Q: What chemical problem does this site pose for a binder?

A: The target, a bacterial phosphoesterase, mixes aromatic rings with histidines, glutamines and arginines. A binder, here a nanobody, has to cover greasy surfaces while accommodating the polar and charged groups beside them. All structures and outcomes here are model predictions, so experiments might show something different.

Q: The target sequence is: MRLGLISDIHCNLGALEIALDQMSGRVDEILCAGDAIFQFRFSNEVVAKLREVGARMVLGNHEDIVLSRHGERVRAHPQTDPELLRWLAQQPRRIDTVIEGKRLTMFHATPEEPRCDYVYAGSARMQEFGELGADYVIYGHTHQELVQRVNGTLVVNPGSTGQPRNPGNGFRVSYAILDTQSGEVSVERFDDPTRPRQAVGGSR

The starting nanobody is: QLQLVESGGGLVQAGGSLRLSCTASGSTDFMGWFRQGPGKEREFVAVIDVISGWTYYVDSVKGRFTISRDNAKNTLYLQMNSLKSEDTAVYYCAADSESDLVRLYWGKGTRVTVSS

This is the structural model for those sequences.
């Protein structure tokens, strides 16, 4: 089975639509590792698109803020669609599933508390990912692509599909395709269609 | 506790400009502006990703407002040009804390009044 992996969209519908178009006919399911929205803004358009394409998602820390007591103003905004907000609120913080005999675990940042640490290739907490008993671990949060084997587990971060932070790829948005049978991962990158090329004071 | 202090509000003629400032007491990953007009709910205006410099604006302010940050001063700015009477609001700075990414912090606000 080919899985389209996206994460950290942060309200960027334009980038999401390009990623979905490029994945069309190349993937069987879409998985989103969280942060579809901002803590400052509920994106009806991104949430509606994820629901429309049948994406399976986990909540990230930006969703957690919006759904918490700190997010009341974002939830109460007149433009926030209450049906889409309800759909988002029903999404889990972790998915554990079996796909063709392969165990897959997905979460946004970390499997255990504290749940918001940035976990990079050299981070001490990466060992926790290899101890889950999964064949595949999918996560996000860092906005940096990663494909790394940890104690027999293939750990995949698709990077940010909407808000890139990796200077090594020129601040390009990304997604990944995982073939669950072979364990092959391709990371695809493209220019963010919403990002102005000209620097504007403090922008970047 | 992260502290946010806004300044730069005032009375300005339509078509004029103002620059708002917000100083944060600690490290943040995202900083942004909200505003609340008379009789309205507080609404999003703009955000900057402190790490990448990526910015996003609500459609009604695109091309007129510029969000920026001085990393050395830990200070967020909102340059507001071509002001309209509909921009009259209390403007609030908002941020996360790098040490607590599940909590949103708010300033006390600074008032902007645009006279037509």
């Amino acid at each position: 089975m080919r899985l389209g992996l996206i994460s950290d969209i942060h309200c960027n519908l334009g980038a999401l639509e390009i990623a979905l178009d490029q994945m069309s006919g190349r993937v069987d399911e879409i998985l989103c590792a969280g942060d579809a929205i901002f803590q400052f803004r509920f994106s009806n358009e991104v949430v509606a698109k994820l629901r429309e394409v049948g994406a399976r998602m986990v909540l990230g820390n930006h969703e957690d803020i919006v759904l918490s007591r700190h997010g009341e103003r974002v939830r109460a905004h007149p433009q926030t669609d209450p049906e889409l907000l309800r759909w988002l609120a029903q999404q889990p913080r972790r998915i554990d599933t079996v796909i063709e005999g392969k165990r897959l675990t997905m979460f946004h940042a970390t499997p255990e508390e504290p749940r918001c640490d940035y976990v990079y290739a050299g981070s001490a907490r990466m060992q926790e990912f290899g101890e889950l008993g999964a064949d595949y671990v999918i996560y996000g949060h860092t906005h940096q692509e990663l494909v790394q084997r940890v104690n027999g587990t293939l750990v995949v971060n698709p990077g940010s599909t909407g808000q890139p932070r990796n200077p090594g790829n020129g601040f390009r948005v990304s997604y990944a395709i995982l073939d669950t049978q072979s364990g092959e991962v391709s990371v695809e990158r493209f220019d963010d269609p919403t990002r102005p090329r000209q620097a504007v004071g403090g922008s970047r | 506790q992260l502290q946010l202090v806004e300044s730069g509000g005032g009375l300005v003629q339509a078509g004029g400009s103002l620059r708002l400032s917000c100083t944060a007491s600690g490290s943040t990953d995202f900083m942004g502006w909200f505003r609340q007009g008379p009789g309205k709910e507080r609404e999003f205006v703009a955000v900057i990703d402190v790490i990448s410099g990526w910015t996003y604006y609500v459609d009604s302010v695109k091309g007129r407002f510029t969000i920026s940050r001085d990393n050395a001063k830990n200070t967020l700015y909102l340059q507001m040009n071509s002001l309209k009477s509909e921009d009259t609001a209390v403007y609030y700075c908002a941020a996360d804390s790098e040490s607590d990414l599940v909590r949103l912090y708010w300033g006390k606000g600074t008032r902007v009044t645009v006279s037509s």

Each round changes the best binder so far, the current lead. Hypothetically, would F30Y/A95Y make binding worse or better?

A: Better, by prediction, and both changes are kept. The binder's Phe30 rests against the target's His10, Phe38, His62 and Gln163. In a shifted pose, Tyr30 keeps all but His10 and adds hydrogen bonds to target Gln163 and Arg165, plausibly because tyrosine offers a hydroxyl as well as a ring. Position 95 makes little contact either way, but the changes are not tested separately.

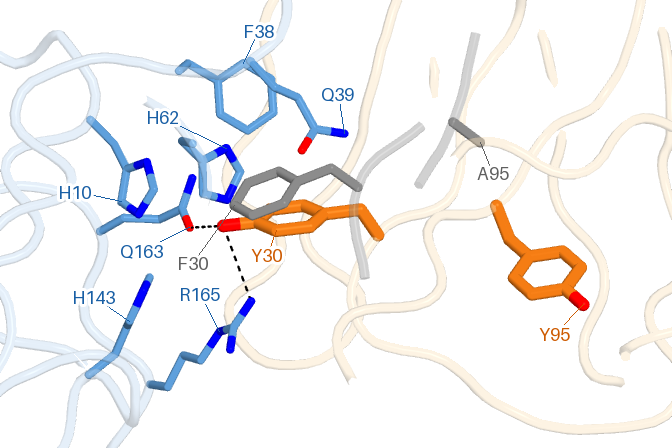
F30Y/A95Y near target Phe38, His62, Gln163 and Arg165, with old side chains gray, new ones orange and target residues blue. Only one of the repeated predictions is pictured each time, with dashes for its possible hydrogen bonds; the text goes by what most predictions agree on, which may be fewer bonds.

Q: Is S52I likely to harm binding?

A: Yes, the predicted harm is large, and the lead stands. The binder's Ser52 lies against the target's Phe171, whereas the variant cannot be placed reliably. A larger, branched side chain may fit poorly here.

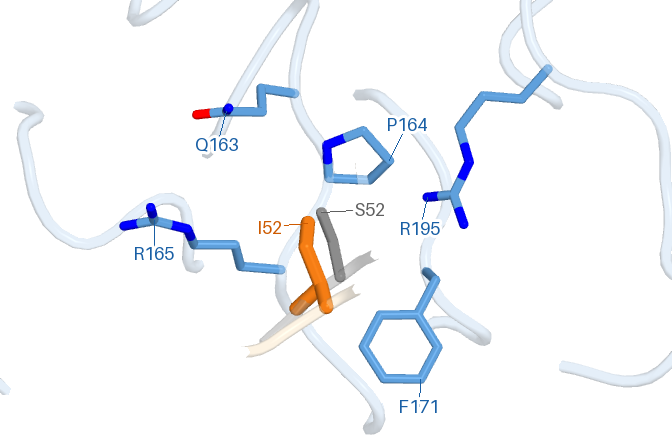
S52I beside target Pro164, Arg165 and Phe171.

Q: Which binds more strongly, R103L or the current lead?

A: The variant is predicted to, and it becomes the lead. The binder's Arg103 has no steady partner, while Leu103 touches the target's Phe40 and makes a backbone hydrogen bond to its Gln39, although binder Leu104 leaves Phe40. Shedding a positive charge near an arginine-rich surface may also help.

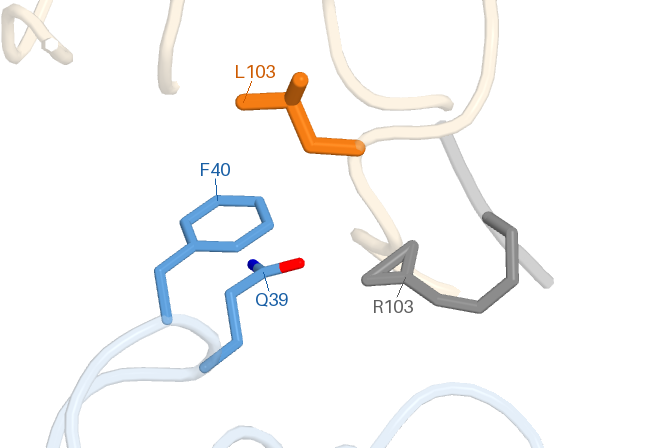
R103L near target Gln39 and Phe40, with the old binder laid onto the new pose.

Q: What does Y30E/L103R do to the strength of the complex?

A: It greatly weakens the modelled complex and is dropped. No reliable pose emerges, so the new contacts are unknown. The pair removes the binder's well-connected Tyr30 ring and reverses the previous gain, so both changes may contribute.

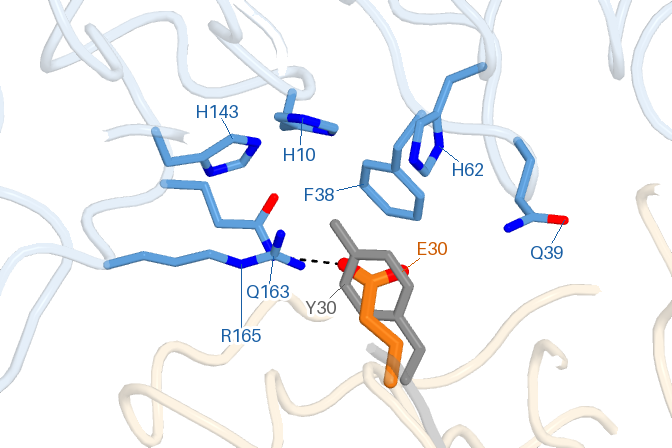
Y30E among target Phe38, His62, Gln163 and Arg165.

Q: With L104I, would the binder hold on more firmly?

A: No, the predicted hold is about the same, and Leu104 stays. Both isomers lean on the target's His70, which suggests that the branching point matters little in this setting.

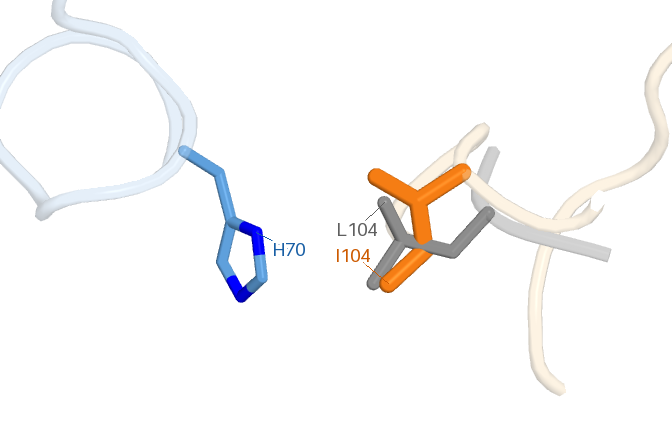
L104I beside target His70.

Q: Would I51K/L103M make binding worse or better?

A: Worse, by prediction, so neither is kept. The binder's Ile51 lies along the target's Arg165, but Lys51 only grazes its Tyr120 and Phe171, perhaps repelled by the arginine. Binder Asp29 also loses a salt bridge to Arg165. Met103 still meets target Phe40 but lacks the backbone bond to Gln39. Either change could be responsible.

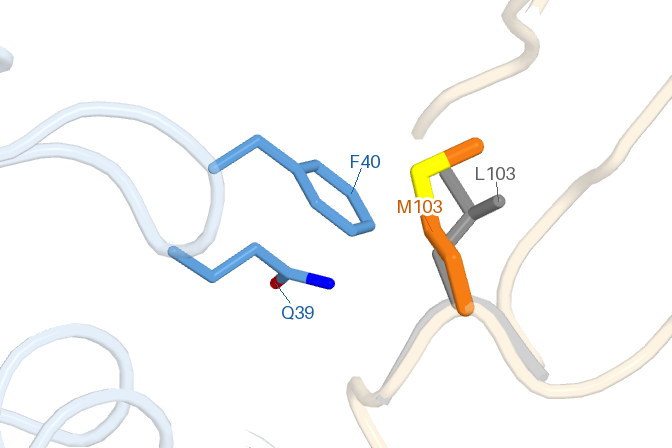
L103M beside target Gln39 and Phe40.

Q: Is D96N likely to be harmful?

A: No, it is predicted to help, and it joins the lead. Neither Asp96 nor Asn96 touches the target steadily in this round, so the contacts do not explain the gain.

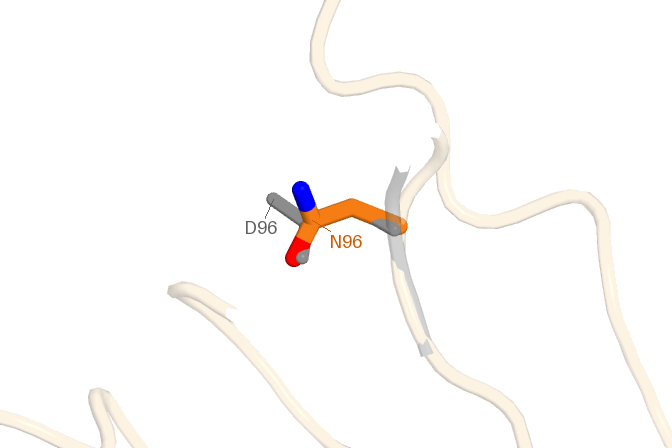
D96N, with no target residue close enough to draw.

Q: How does D29W rank against the current lead?

A: The lead is predicted to bind far more strongly and stays. Like Asp29, the binder's Trp29 touches and hydrogen-bonds to the target's Tyr118, but it replaces the salt bridge to target Arg165 with simple packing. A bulky neutral ring seems a poor substitute for a small carboxylate.

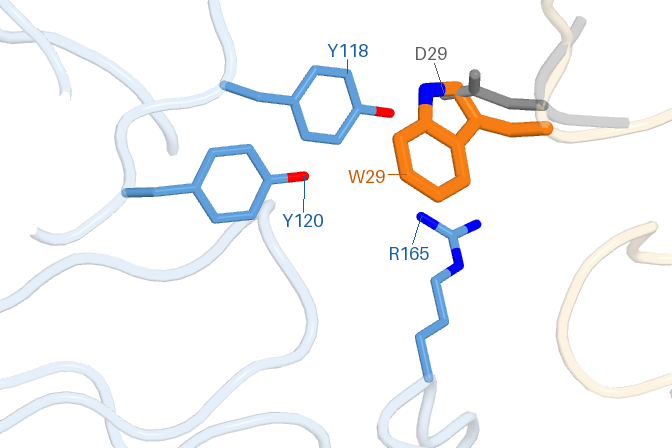
D29W near target Tyr118, Tyr120 and Arg165.

Q: What does T55Q/L101W do to the complex?

A: It weakens predicted binding, and the lead is unchanged. The binder's Thr55 has a backbone hydrogen bond to the target's Arg195 that Gln55 lacks. Trp101 keeps the backbone bond Leu101 makes to target Gln39, reaches the target's Asn61, Cys116, Tyr118 and His141, and bonds to the Cys116 backbone. Extra contact evidently guarantees nothing, though the cost cannot be assigned to either change.

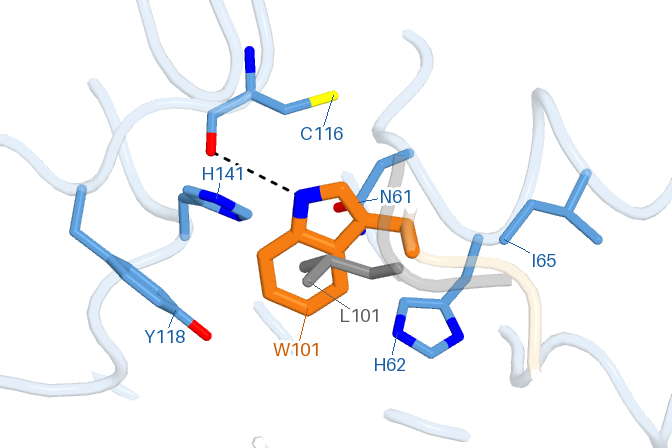
L101W among target Asn61, Cys116, Tyr118 and His141.

Q: Would S52I/V102G give a firmer hold?

A: No, the computed hold is far weaker, and both are discarded. The binder's Ile52 touches target Phe171 as serine does. Val102 rests on the target's Ile65 and His70, whereas Gly102 only brushes Ile65, and its binder neighbours Leu101 and Leu103 lose their backbone bonds to target Gln39. Glycine may loosen the loop, but S52I is already damaging alone.

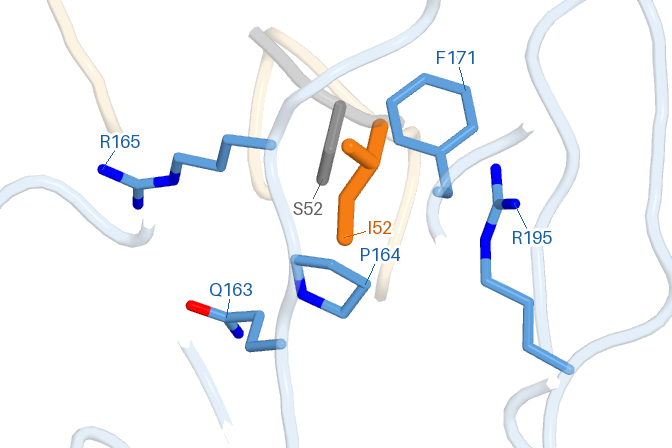
S52I near target Gln163, Arg165 and Phe171.

Q: Hypothetically, is the binder worse or better with D49T?

A: Far worse, in the prediction, so Asp49 stays. Its salt bridge to the target's Arg165 gives way to threonine packing against target Gln163. New hydrogen bonds from binder Tyr30 and Ser52 do not compensate, which suggests that the charge pair matters greatly.

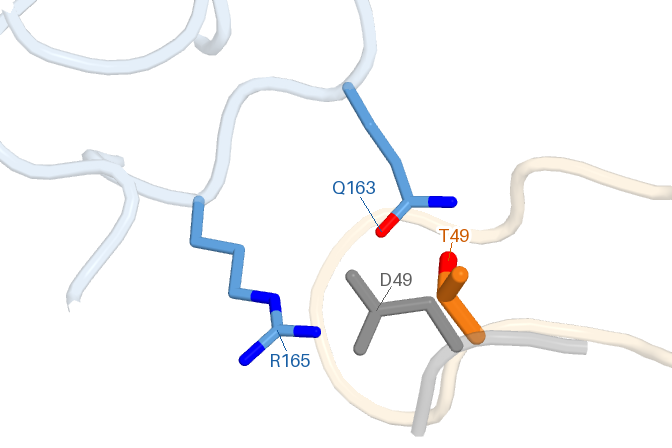
D49T beside target Gln163 and Arg165.

Q: Is Y30E/L101P likely to hurt?

A: Yes, a large loss is predicted, and the lead stands. The binder's Glu30 still bonds to target Gln163 but loses tyrosine's packing and its bond to Arg165. Pro101 touches the target's Ile65 and Cys116, while the pose shifts and the backbone bonds from binder positions 101 and 103 to target Gln39 vanish. Both the missing ring and proline's constrained backbone could contribute.

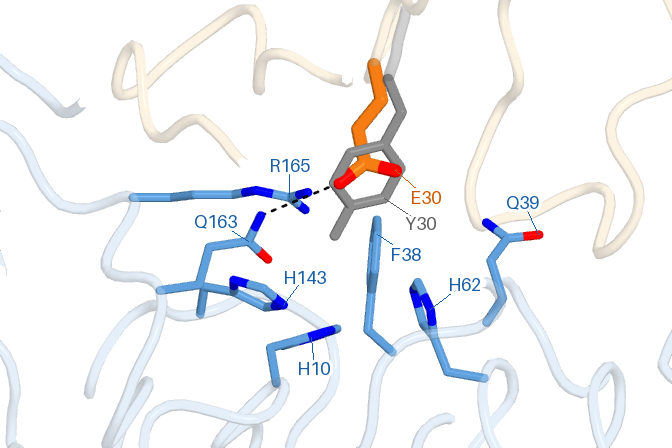
Y30E near target His10, Phe38, His62 and Gln163.

Q: Which binds more strongly, I51D/Y56D or the current lead?

A: The lead, by a wide predicted margin, so it stays. The binder's Asp56 forms a salt bridge with the target's Arg41, where Tyr56 packs, but Asp51 loses isoleucine's contact with target Arg165. The pose shifts, and binder Asp29 lets go of target Tyr118. The new charge pair apparently cannot repay these losses.

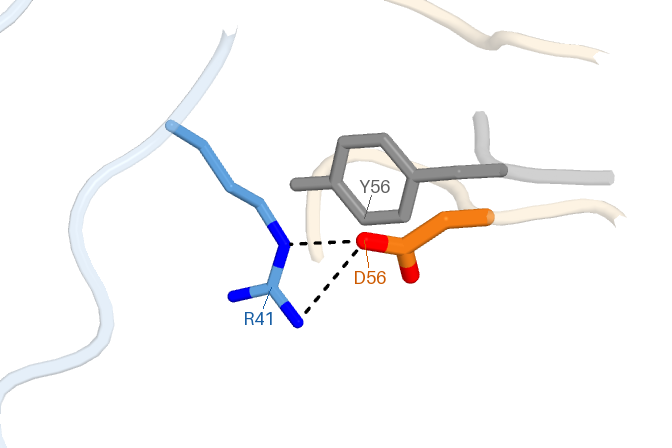
Y56D beside target Arg41.

Q: What does L103N/L104I do to the strength of the complex?

A: It strengthens the modelled complex, and both changes carry forward. The binder's Asn103 gives up leucine's contacts with target Gln39 and Phe40, while Ile104 takes over Phe40 in place of Leu104's contact with target His70. Binder Asn96 now bonds to Gln39. Since L104I alone is neutral in an earlier lead, the gain may depend on Asn103 or on these residues acting together.

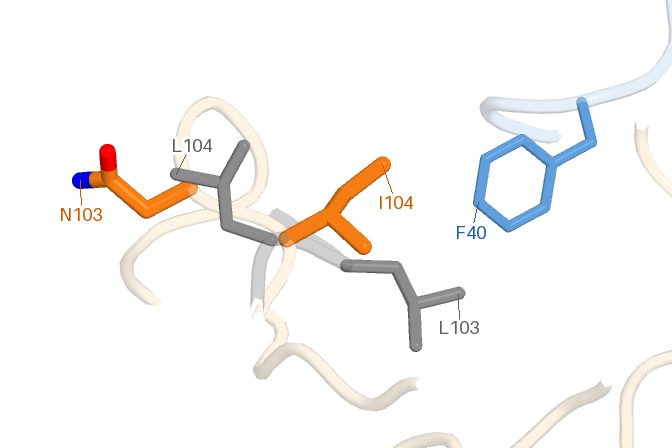
L103N/L104I near target Phe40, with the old binder laid onto the new pose.

Q: With G53N/Y95A, would the binder hold on more firmly?

A: Yes, a firmer hold is predicted, and this becomes the lead, with alanine restored at 95. The binder's Gly53 only skims target Arg195, and Asn53, Tyr95 and Ala95 have no steady partners. The effect may be indirect: the pose shifts, bringing binder Phe34 against target Arg73 and binder Ser52 against target Arg165, while binder Thr55 gains a backbone bond to Arg195.

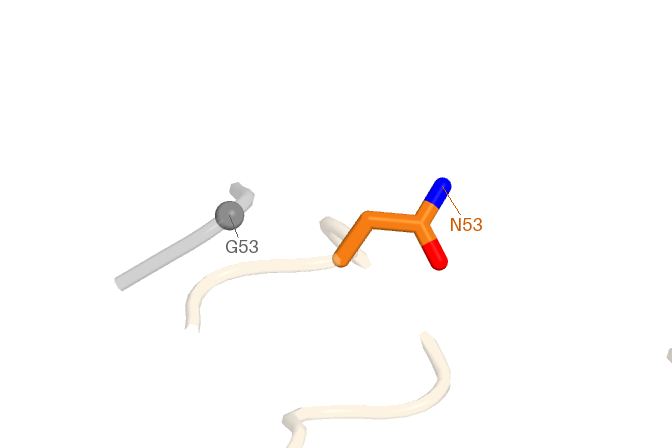
G53N, with no target residue near enough to show.

Q: Would D29L/W54Y make binding worse or better?

A: Far worse, by prediction, and neither is kept. The binder's Leu29 touches target Arg165 but loses aspartate's hydrogen bond to Tyr118. Trp54 lies on the target's Gln163 and Arg195, while Tyr54 keeps Arg195, meets target Pro164 and bonds to its Asp192. Position 29 is a suspect, given its earlier sensitivity.

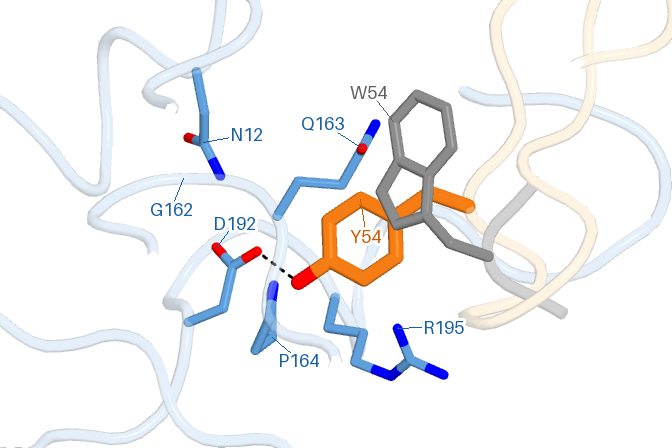
W54Y near target Gln163, Pro164, Asp192 and Arg195.

Q: Is I51L/W54Y likely to harm binding?

A: No, it is predicted to be neutral, and the lead stays. The binder's Leu51 preserves isoleucine's contact with target Arg165 and adds Tyr118. Tyr54 retains tryptophan's partners, adds target Pro164 and bonds to Arg195. Tyrosine thus seems tolerated, which points to D29L as the main cost in the previous round.

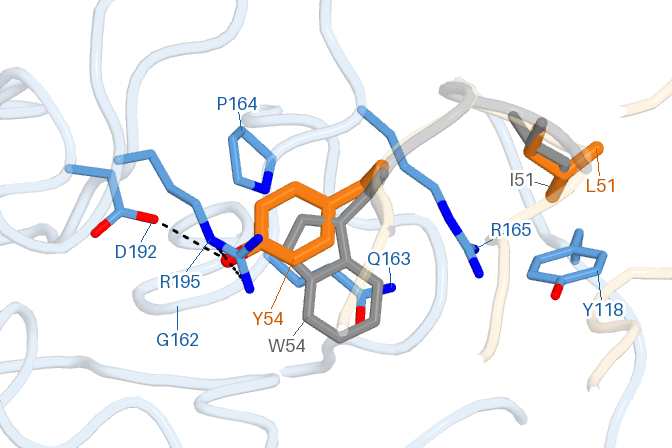
I51L/W54Y among target Tyr118, Gln163, Arg165 and Arg195.

Q: How does D29N/Y56R rank against the current lead?

A: The lead is computed to bind far more strongly and is retained. The binder's Asn29 keeps the hydrogen bond to target Tyr118 but lacks aspartate's charge. Arg56 replaces tyrosine's packing against target Arg41 with a like charge close by. Repulsion is a plausible cause, though neither change is isolated.

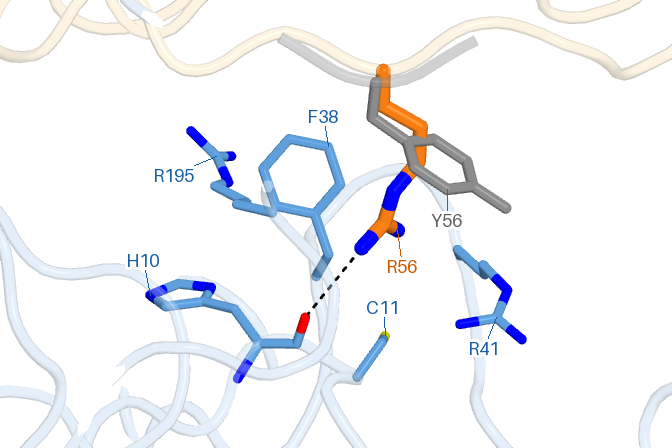
Y56R near target Phe38, Arg41 and Arg195.

Q: Which design comes out best overall?

A: The one carrying F30Y/G53N/D96N/R103N/L104I, which is predicted to bind far better than the start and has a confidently modelled interface. Its sequence is: QLQLVESGGGLVQAGGSLRLSCTASGSTDYMGWFRQGPGKEREFVAVIDVISNWTYYVDSVKGRFTISRDNAKNTLYLQMNSLKSEDTAVYYCAANSESDLVNIYWGKGTRVTVSS

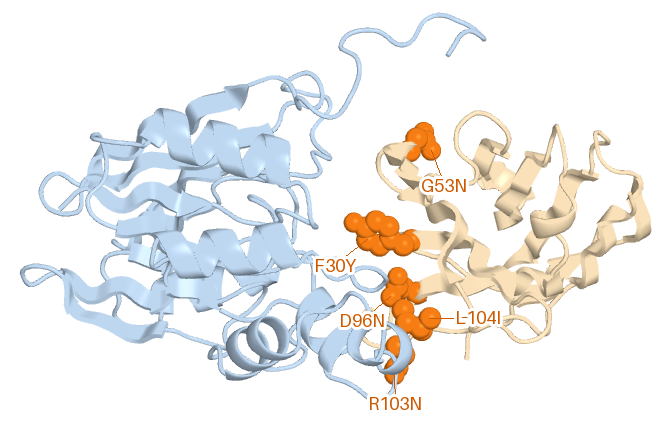
The final complex, with the target pale blue, the binder pale orange and side chains that differ from the start as orange spheres.

Q: So what does this target want from a binder?

A: The predictions favor surrounding the target's Gln163 and Arg165 with complementary binder groups: tyrosine at 30, which also covers target Phe38 and His62, aspartate at 49 for the salt bridge, an aliphatic side chain at 51, a small serine at 52 and an aromatic ring at 54. They also favor aspartate at 29 beside target Tyr118, and tyrosine at 56 against target Arg41.

The target's Phe40 takes hydrophobic cover from the binder's Phe34, Phe44, Val47 and Ile104, although the first three are never varied. Neutral asparagines suit binder positions 96 and 103, which in the final model bond to target Gln39 and His70, respectively.

The predictions disfavor replacing the binder's Asp29 or Asp49, or putting isoleucine at 52. On the less certain evidence of paired changes, they also disfavor glutamate at 30, charges at 51 or 56, proline at 101 and glycine at 102.